The target is a FeoA domain protein from Lachnospiraceae, a member of a family associated with bacterial ferrous iron uptake. The site spans its N-terminal segment, neighbouring strands and flanking helices.

Target sequence: MAYVPLCQLREGQYGIIRSITCSKEEKPYKQAILQRFLDLGFCEETPIQCINTGIFHNPHAYKIRGSVLAIRNEDAAFILVEPLAENCKL

The starting binder is a nanobody: QWQLVESGGGLVQAGGSLRLSCTASGFTVSTNLMGWYRQTAGNEREWVAFINRDGGTTYADSVKGRFTISRDNAKNTVYLQMNSLKPEDTAVYYCAAFDSSRRRRRGGFRIYWGQGTPVTVSS

A model of the two together, with the target as the first chain:
Amino acid sequence: MAYVPLCQLREGQYGIIRSITCSKEEKPYKQAILQRFLDLGFCEETPIQCINTGIFHNPHAYKIRGSVLAIRNEDAAFILVEPLAENCKL
Amino acid sequence: QWQLVESGGGLVQAGGSLRLSCTASGFTVSTNLMGWYRQTAGNEREWVAFINRDGGTTYADSVKGRFTISRDNAKNTVYLQMNSLKPEDTAVYYCAAFDSSRRRRRGGFRIYWGQGTPVTVSS
């Protein structure tokens, strides 16, 4: 199975969340951001869809658990997903 | 202890090539997700490439077709071959290893980083 960071999903593409990653060396503010994603339901096996990449391609908008969120690419780079085929619908 | 040591960075002219190496100790590169990230001054690290346990590779759009990630299991080493280098590829390059054998309370893989190897691409 191929992993990509969340920010690599194409507009309309679904992925399955496998991990929110962190390092023991991460600054407290970065750890808090990652904890916030866990609190929002970014758990293993949760589907997520990239719904809009915008004109500037940072941040992207995602749909997860019925909500829409904008996530900076700098944060999404540490959310690992298994991408589904671009024509796959959930 | 898991350790990663990068090498191979340096100064190169645009259009040139470099090969980065990342040698691991304390674990086996073939049984873990491995990758490369890079960081420019004033910015957060950005993803470059992954090589999965099964050998499958993925790349950021900005490097696709120019960079190749690979590994040599006998040397316990991951490589990043960088061709057709551009000034915007200038960064400190970091090897990353993802430890999936321990689930953290938050359900995540732990990342281990090397110290980084600087790459400068001049025009």
């Amino acid at each position: 199975m191929a992993y990509v960071p969340l920010c690599q999903l194409r507009e309309g593409q679904y992925g399955i969340i496998r991990s929110i990653t962190c390092s023991k060396e991460e600054k407290p503010y970065k750890q808090a951001i990652l904890q916030r994603f866990l609190d929002l339901g970014f758990c293993e096996e949760t589907p997520i869809q990239c719904i809009n990449t915008g004109i500037f391609h940072n941040p992207h908008a995602y749909k997860i658990r019925g909500s829409v969120l904008a996530i900076r690419n700098e944060d999404a780079a540490f959310i690992l997903v298994e991408p589904l085929a671009e024509n796959c619908k959930l | 202890q898991w350790q990663l040591v990068e090498s191979g960075g340096g100064l190169v002219q645009a259009g040139g090539s470099l090969r980065l190496s990342c040698t691991a100790s304390g674990f086996t590169v073939s049984t873990n997700l491995m990758g490369w990230y890079r960081q420019t001054a004033g910015n957060e690290r950005e993803w470059v490439a992954f090589i999965n346990r099964d050998g499958g590779t993925t790349y950021a759009d900005s490097v696709k077709g120019r960079f190749t990630i690979s590994r040599d299991n006998a040397k316990n080493t991951v490589y990043l071959q960088m061709n057709s280098l551009k000034p915007e590829d200038t960064a400190v390059y970091y090897c990353a290893a993802f430890d999936s054998s321990r689930r953290r309370r938050r359900g995540g893989f732990r990342i281990y980083w090397g110290q980084g190897t600087p790459v400068t691409v001049s025009s």

Every structure and every effect on binding described here is computed, not measured. Numbering runs sequentially along each chain, without an antibody scheme. Each round alters the reference, the best design so far.

## Round 1

The binder's Asp54, in CDR2, hydrogen-bonds to the backbone of target Met1, while Gly108, in CDR3, grazes target Ser19 and Ile20. What does D54W/G108Q do?

It ranks far lower. No reliable binding pose emerges, so contacts cannot tell us which larger side chain is responsible.

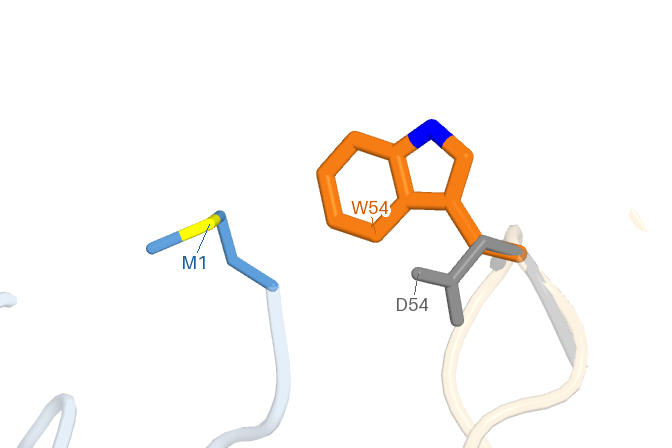
D54W overlaid on the reference pose, with the old side chain gray, the new one orange and target Met1 blue. Each close-up shows one of several predicted models, with close polar atoms joined by dashes; some don't hold up in repeat predictions, and the text doesn't count them.

## Round 2

In CDR3, Phe109 rests against target Tyr3, Ser19 and Leu80, and Arg110 against the like-charged target Lys24. How does the conservative pair F109Y/R110K fare?

It is expected to hurt. Tyr109 keeps the old contacts, but Lys110 finds no lasting partner. Either the added hydroxyl or the lost packing could be the cost.

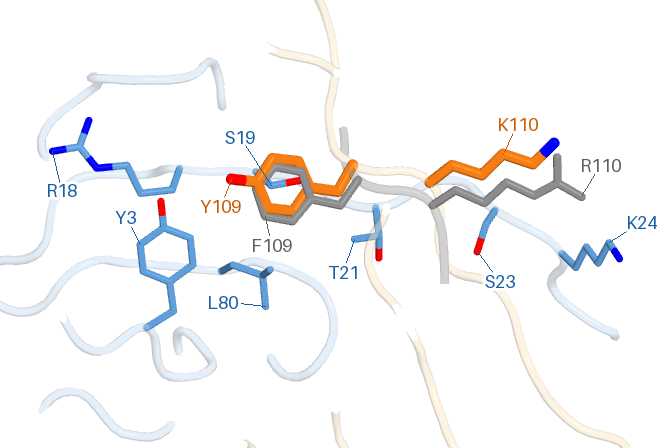
F109Y/R110K near target Tyr3, Ser19, Lys24 and Leu80.

## Round 3

What if G108S/R110P restricts CDR3, replacing the glycine beside target Ser19 and Ile20 and the arginine against target Lys24?

The ranking hardly moves, and the reference stays. Ser108 and Pro110 only brush the target, Phe109 leaves target Tyr3 and Leu80, and binder Ile111 loses its backbone bond to target Cys22. Relief of charge repulsion may offset these losses.

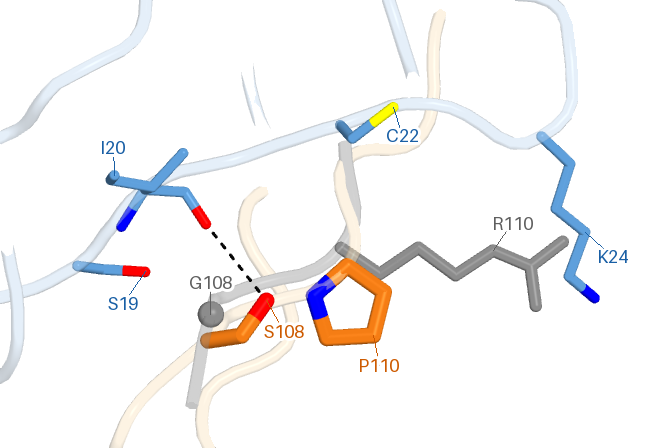
G108S/R110P beside target Ser19, Ile20, Cys22 and Lys24.

## Round 4

Phe50 in CDR2 covers target Tyr3, Val4, Pro5 and Leu80, and Arg106 in CDR3 leans on target Leu38. What follows from shrinking both with F50V/R106S?

This is predicted to diminish binding sharply, leaving no dependable pose. Valine may be too small for that hydrophobic patch, though the changes are not tested separately.

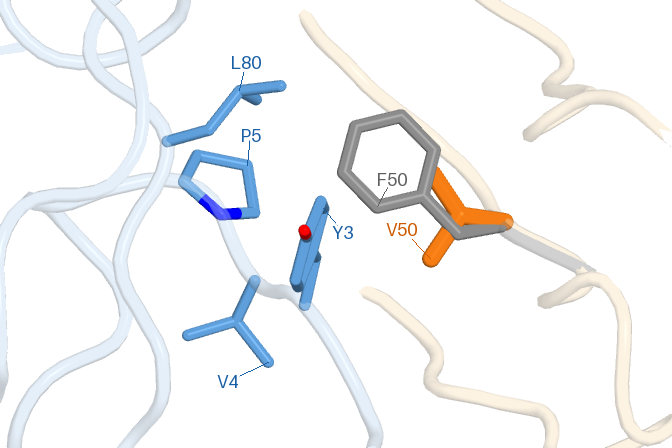
F50V overlaid on the reference pose, with target Tyr3, Val4, Pro5 and Leu80.

## Round 5

F98S/G108Y removes a CDR3 ring from target Thr21 and Leu80 and adds one where glycine skims target Ser19 and Ile20. What is the balance?

It comes out about even, and neither change is kept. Tyr108 meets target Ile20, Cys22 and Leu38, and the Phe109 backbone bonds to target Ile20 and Cys22 instead of Ser19. However, Ser98 scarcely reaches the target, and binder Glu44 loses its salt bridge to target Arg72. Gains and losses plausibly cancel.

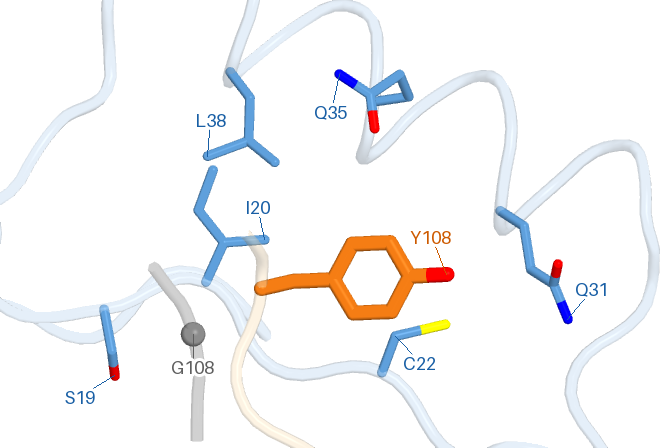
G108Y among target Ser19, Ile20, Cys22 and Leu38.

## Round 6

Binder Phe50 and Phe109 both contact target Tyr3 and Leu80. How does the interface take F50K/F109T?

The design ranks far worse and cannot be placed with confidence. Removing both rings while putting a charge on a hydrophobic patch is a likely cause.

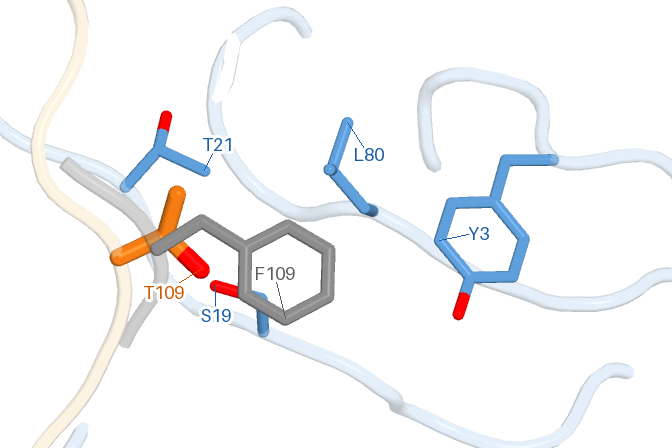
F109T overlaid on the reference pose, with target Tyr3, Ser19, Thr21 and Leu80.

## Round 7

What about D54L/R106N, which replaces the aspartate bonded to target Met1 and the arginine lying on target Leu38?

The pair is expected to hurt badly. Leucine's side chain cannot make that hydrogen bond, but without a trustworthy pose the cause remains open.

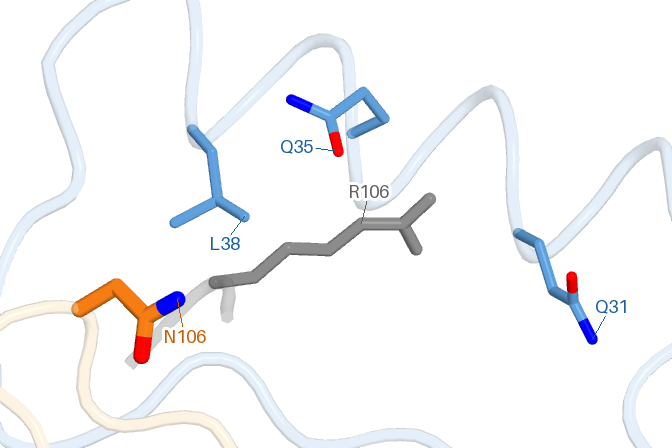
R106N overlaid on the reference pose, with target Gln31, Gln35 and Leu38.

## Round 8

Thr58 in CDR2 bonds to the backbone of target Tyr3 and touches Val4, while binder Phe109 also meets Tyr3. Where does T58M/F109S land?

It ranks much lower, with no convincing pose. Losing a hydroxyl and a ring together may loosen the hold on the target's N-terminal segment.

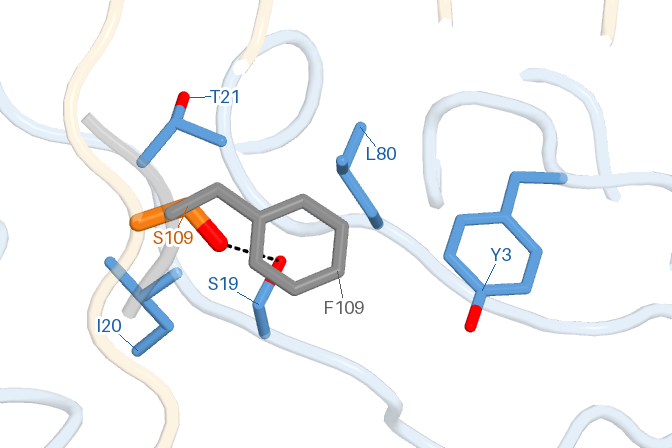
F109S near target Tyr3, Ser19, Thr21 and Leu80.

## Round 9

Suppose those same neighbours of target Tyr3 become T58F/F109Y. Do aromatic replacements behave differently?

They too are predicted to diminish binding greatly, and the pose is uncertain. Since Tyr109 allows a pose in round 2, suspicion falls on the bulk of Phe58.

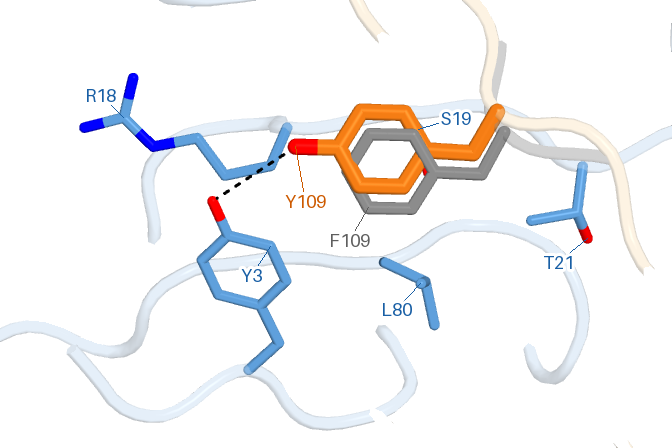
F109Y near target Tyr3, Ser19, Thr21 and Leu80.

## Round 10

In CDR3, Ser100 has no regular partner, while Ile111 lies against target Thr21, Cys22 and Phe78 and bonds to the Cys22 backbone. What comes of S100T/I111L?

It ranks better and becomes the reference. Thr100 makes no lasting contact, and Leu111 sits against target Ser23 and Phe78 without the backbone bond. These contacts do not readily explain the gain.

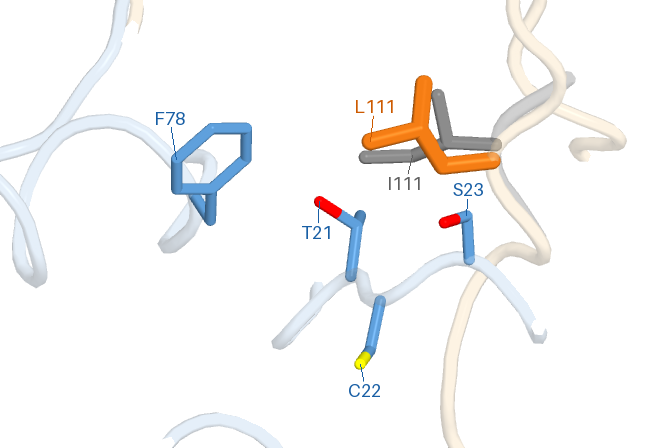
I111L beside target Thr21, Cys22, Ser23 and Phe78.

## Round 11

Binder Gly108 still grazes target Ser19 and Ile20, and Phe109 still covers target Tyr3, Ser19 and Leu80. How does G108N/F109T compare?

It is predicted to boost binding, and both changes carry forward. Asn108 reaches target Leu38. Thr109 hydrogen-bonds to target Ser19, touches Thr21 and pairs its backbone with Ile20 and Cys22. Binder Gly107 and Leu111 add backbone bonds to the same strand.

Threonine favours extended backbones, so it may help CDR3 lie along this strand. Its showing in round 6 probably reflects Lys50 or the different CDR3 surroundings.

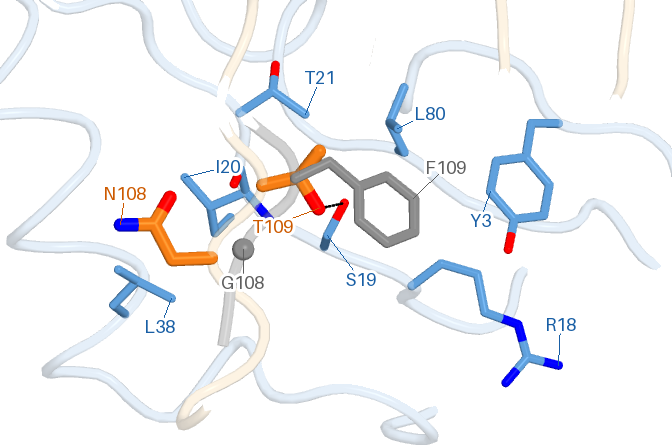
G108N/F109T with target Ser19, Ile20, Thr21 and Leu38.

## Round 12

In CDR2, Asn52 touches target Ala2 and bonds to the Tyr3 backbone, while Asp54 now only skims target Met1. What is the effect of N52T/D54L?

The variant ranks lower. Thr52 just brushes target Met1, and Leu54 has no stable contact. The missing asparagine hydrogen bond is a reasonable suspect.

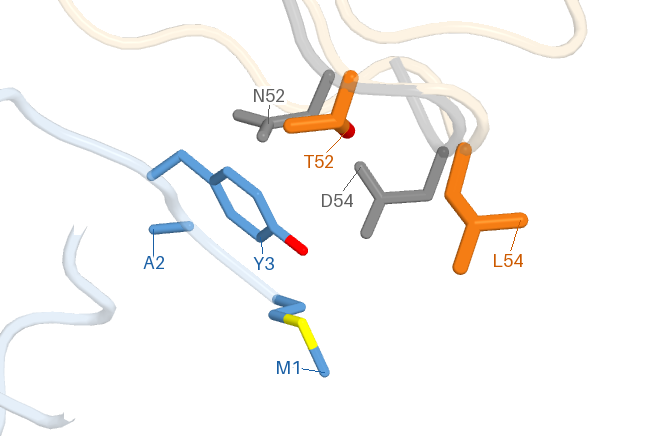
N52T/D54L beside target Met1, Ala2 and Tyr3.

## Round 13

Binder Thr109 follows the target strand from Ser19 to Cys22, and Leu111 meets target Cys22, Ser23 and Phe78. Does swapping in close relatives, T109S/L111I, matter?

Yes, it is expected to hurt greatly. Ser109 keeps target Ser19 and Thr21 but loses the backbone pairing. Ile111 retains its backbone bond and packs against target Thr21 and Phe78. Serine's lack of branching may let the loop slacken, though isoleucine could contribute.

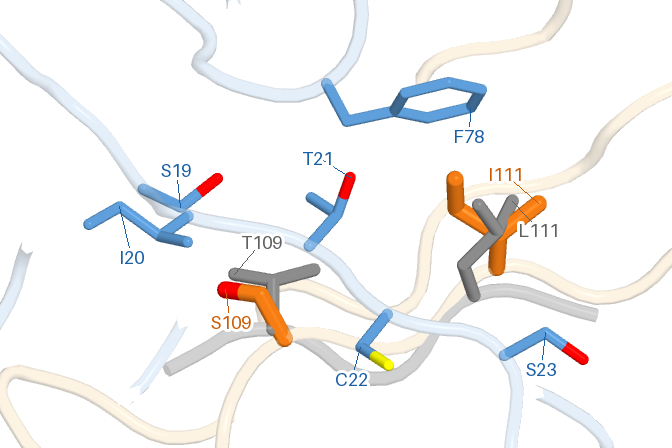
T109S/L111I along target Ser19 to Ser23, with Phe78.

## Round 14

Leu33 in CDR1 now contacts target Tyr3 and Leu80. What happens when L33I/T109F alters it and returns the strand-pairing threonine to phenylalanine?

The result ranks far worse. Phe109 recovers its original contacts, but its backbone pairing disappears, as does that of Leu111, and Ile33 loses target Leu80. This suggests that pairing is worth more here than the ring, although neither change is isolated.

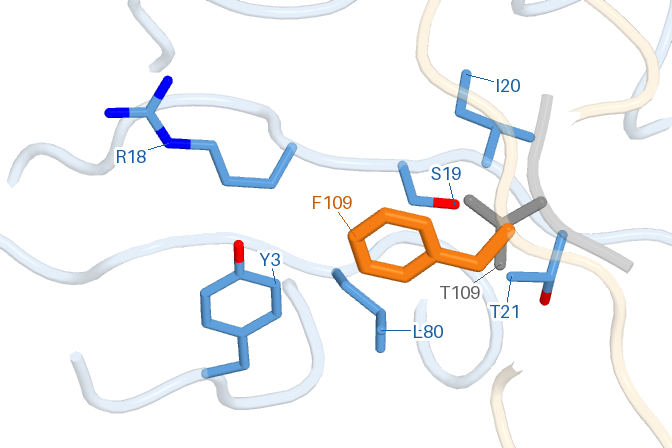
T109F near target Tyr3, Ser19, Ile20 and Leu80.

## Round 15

Binder Arg106 now lacks a consistent partner, whereas Leu111 rests on target Cys22, Ser23 and Phe78. What should we expect from R106F/L111D?

It is predicted to diminish binding steeply. Phe106 finds target Cys43 and Glu44, and Asp111 bonds to the backbone of target Ser23, but leucine's packing and the loop's pairing with target Cys22 vanish. A carboxylate probably suits the surface around Phe78 poorly.

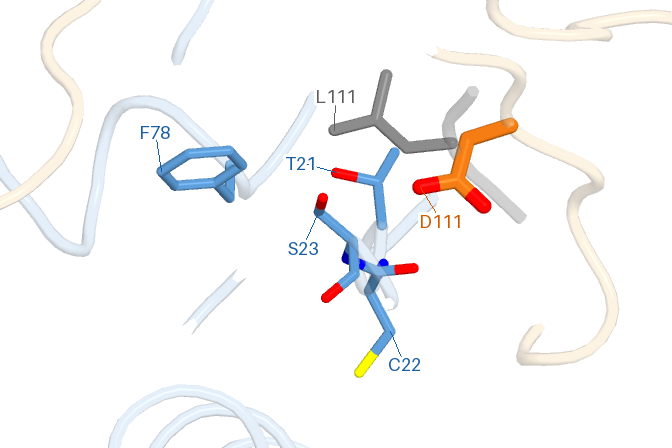
L111D beside target Thr21, Cys22, Ser23 and Phe78.

## Round 16

And F98G/R106F, which replaces that same free arginine and removes the ring lying on target Thr21 and Leu80?

This ranks far lower, with no reliable pose. Glycine may leave a gap or loosen CDR3, but Phe106 appears in both this drop and the previous one and may share the blame.

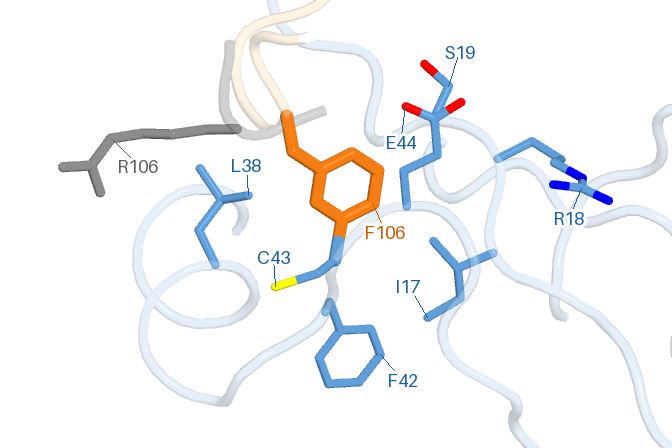
R106F near target Leu38, Phe42, Cys43 and Glu44.

## Round 17

Binder Thr58 bonds to target Tyr3 and touches Val4, while Arg104 in CDR3 has no persistent contact. Which way does T58N/R104D go?

It is expected to help, and both changes are kept. Asn58 retains only the Val4 contact, and Asp104 stays unengaged. Binder Arg103, however, gains a salt bridge with target Glu44 and a bond to the backbone of target Arg18. Asn108 now meets target Ile20, while Gly107 loses its bond there and Phe98 leaves target Leu80. The charge reversal may reposition the loop, an indirect and unproven explanation.

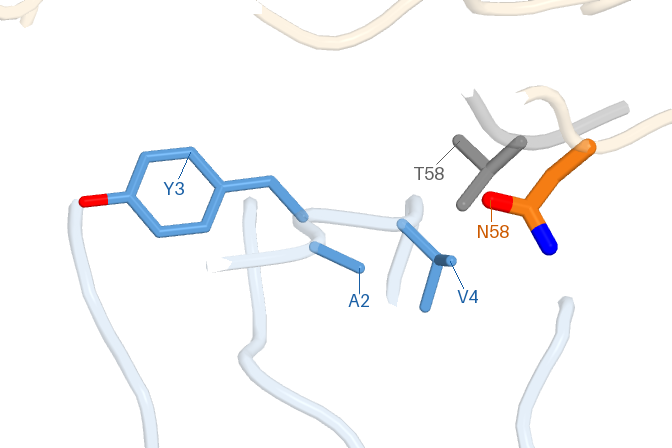
T58N beside target Ala2, Tyr3 and Val4.

## What the target wants

The best design carries T58N/S100T/R104D/G108N/F109T/I111L and ranks far higher than the start, with a confidently predicted interface.

Its sequence: QWQLVESGGGLVQAGGSLRLSCTASGFTVSTNLMGWYRQTAGNEREWVAFINRDGGTNYADSVKGRFTISRDNAKNTVYLQMNSLKPEDTAVYYCAAFDTSRRDRRGNTRLYWGQGTPVTVSS

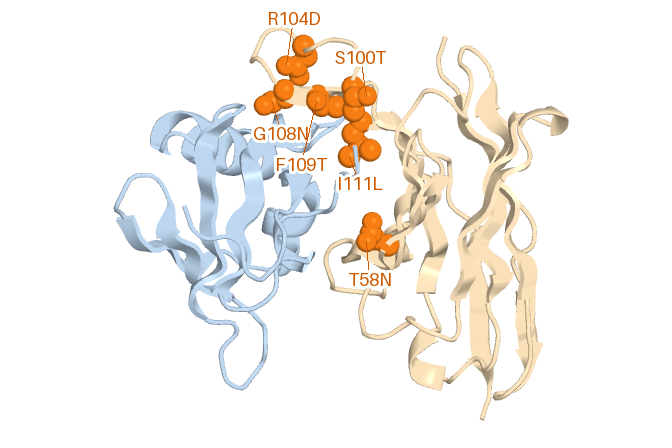
The final complex, with the target pale blue, the binder pale orange and side chains that differ from the start as orange spheres.

The predictions favour a CDR3 that pairs its backbone with target Ile20 and Cys22. The preferred combination has a small, branched threonine at binder position 109, asparagine at 108, and a hydrophobic leucine at 111 against target Phe78, with positive Arg103 reaching target Glu44.

Around this, they favour keeping the binder's hydrophobic Leu33, Trp47 and Phe50 over the patch formed by the target's N-terminal segment and Leu80, with compact polar residues at 52, 54 and 58. Aromatic Phe98 covers target Thr21, and framework Tyr37 and Trp113 meet target Phe78. Binder Glu44 forms salt bridges with target Lys30 and Arg72, and binder Asp61 with target Arg10, though no round tests the framework.

The changes to avoid, each judged only as part of a pair, are a small or charged residue at binder position 50, bulky hydrophobic residues at 54, 58 or 106, a negative charge at 111, and replacements for Thr109 that give up the strand pairing.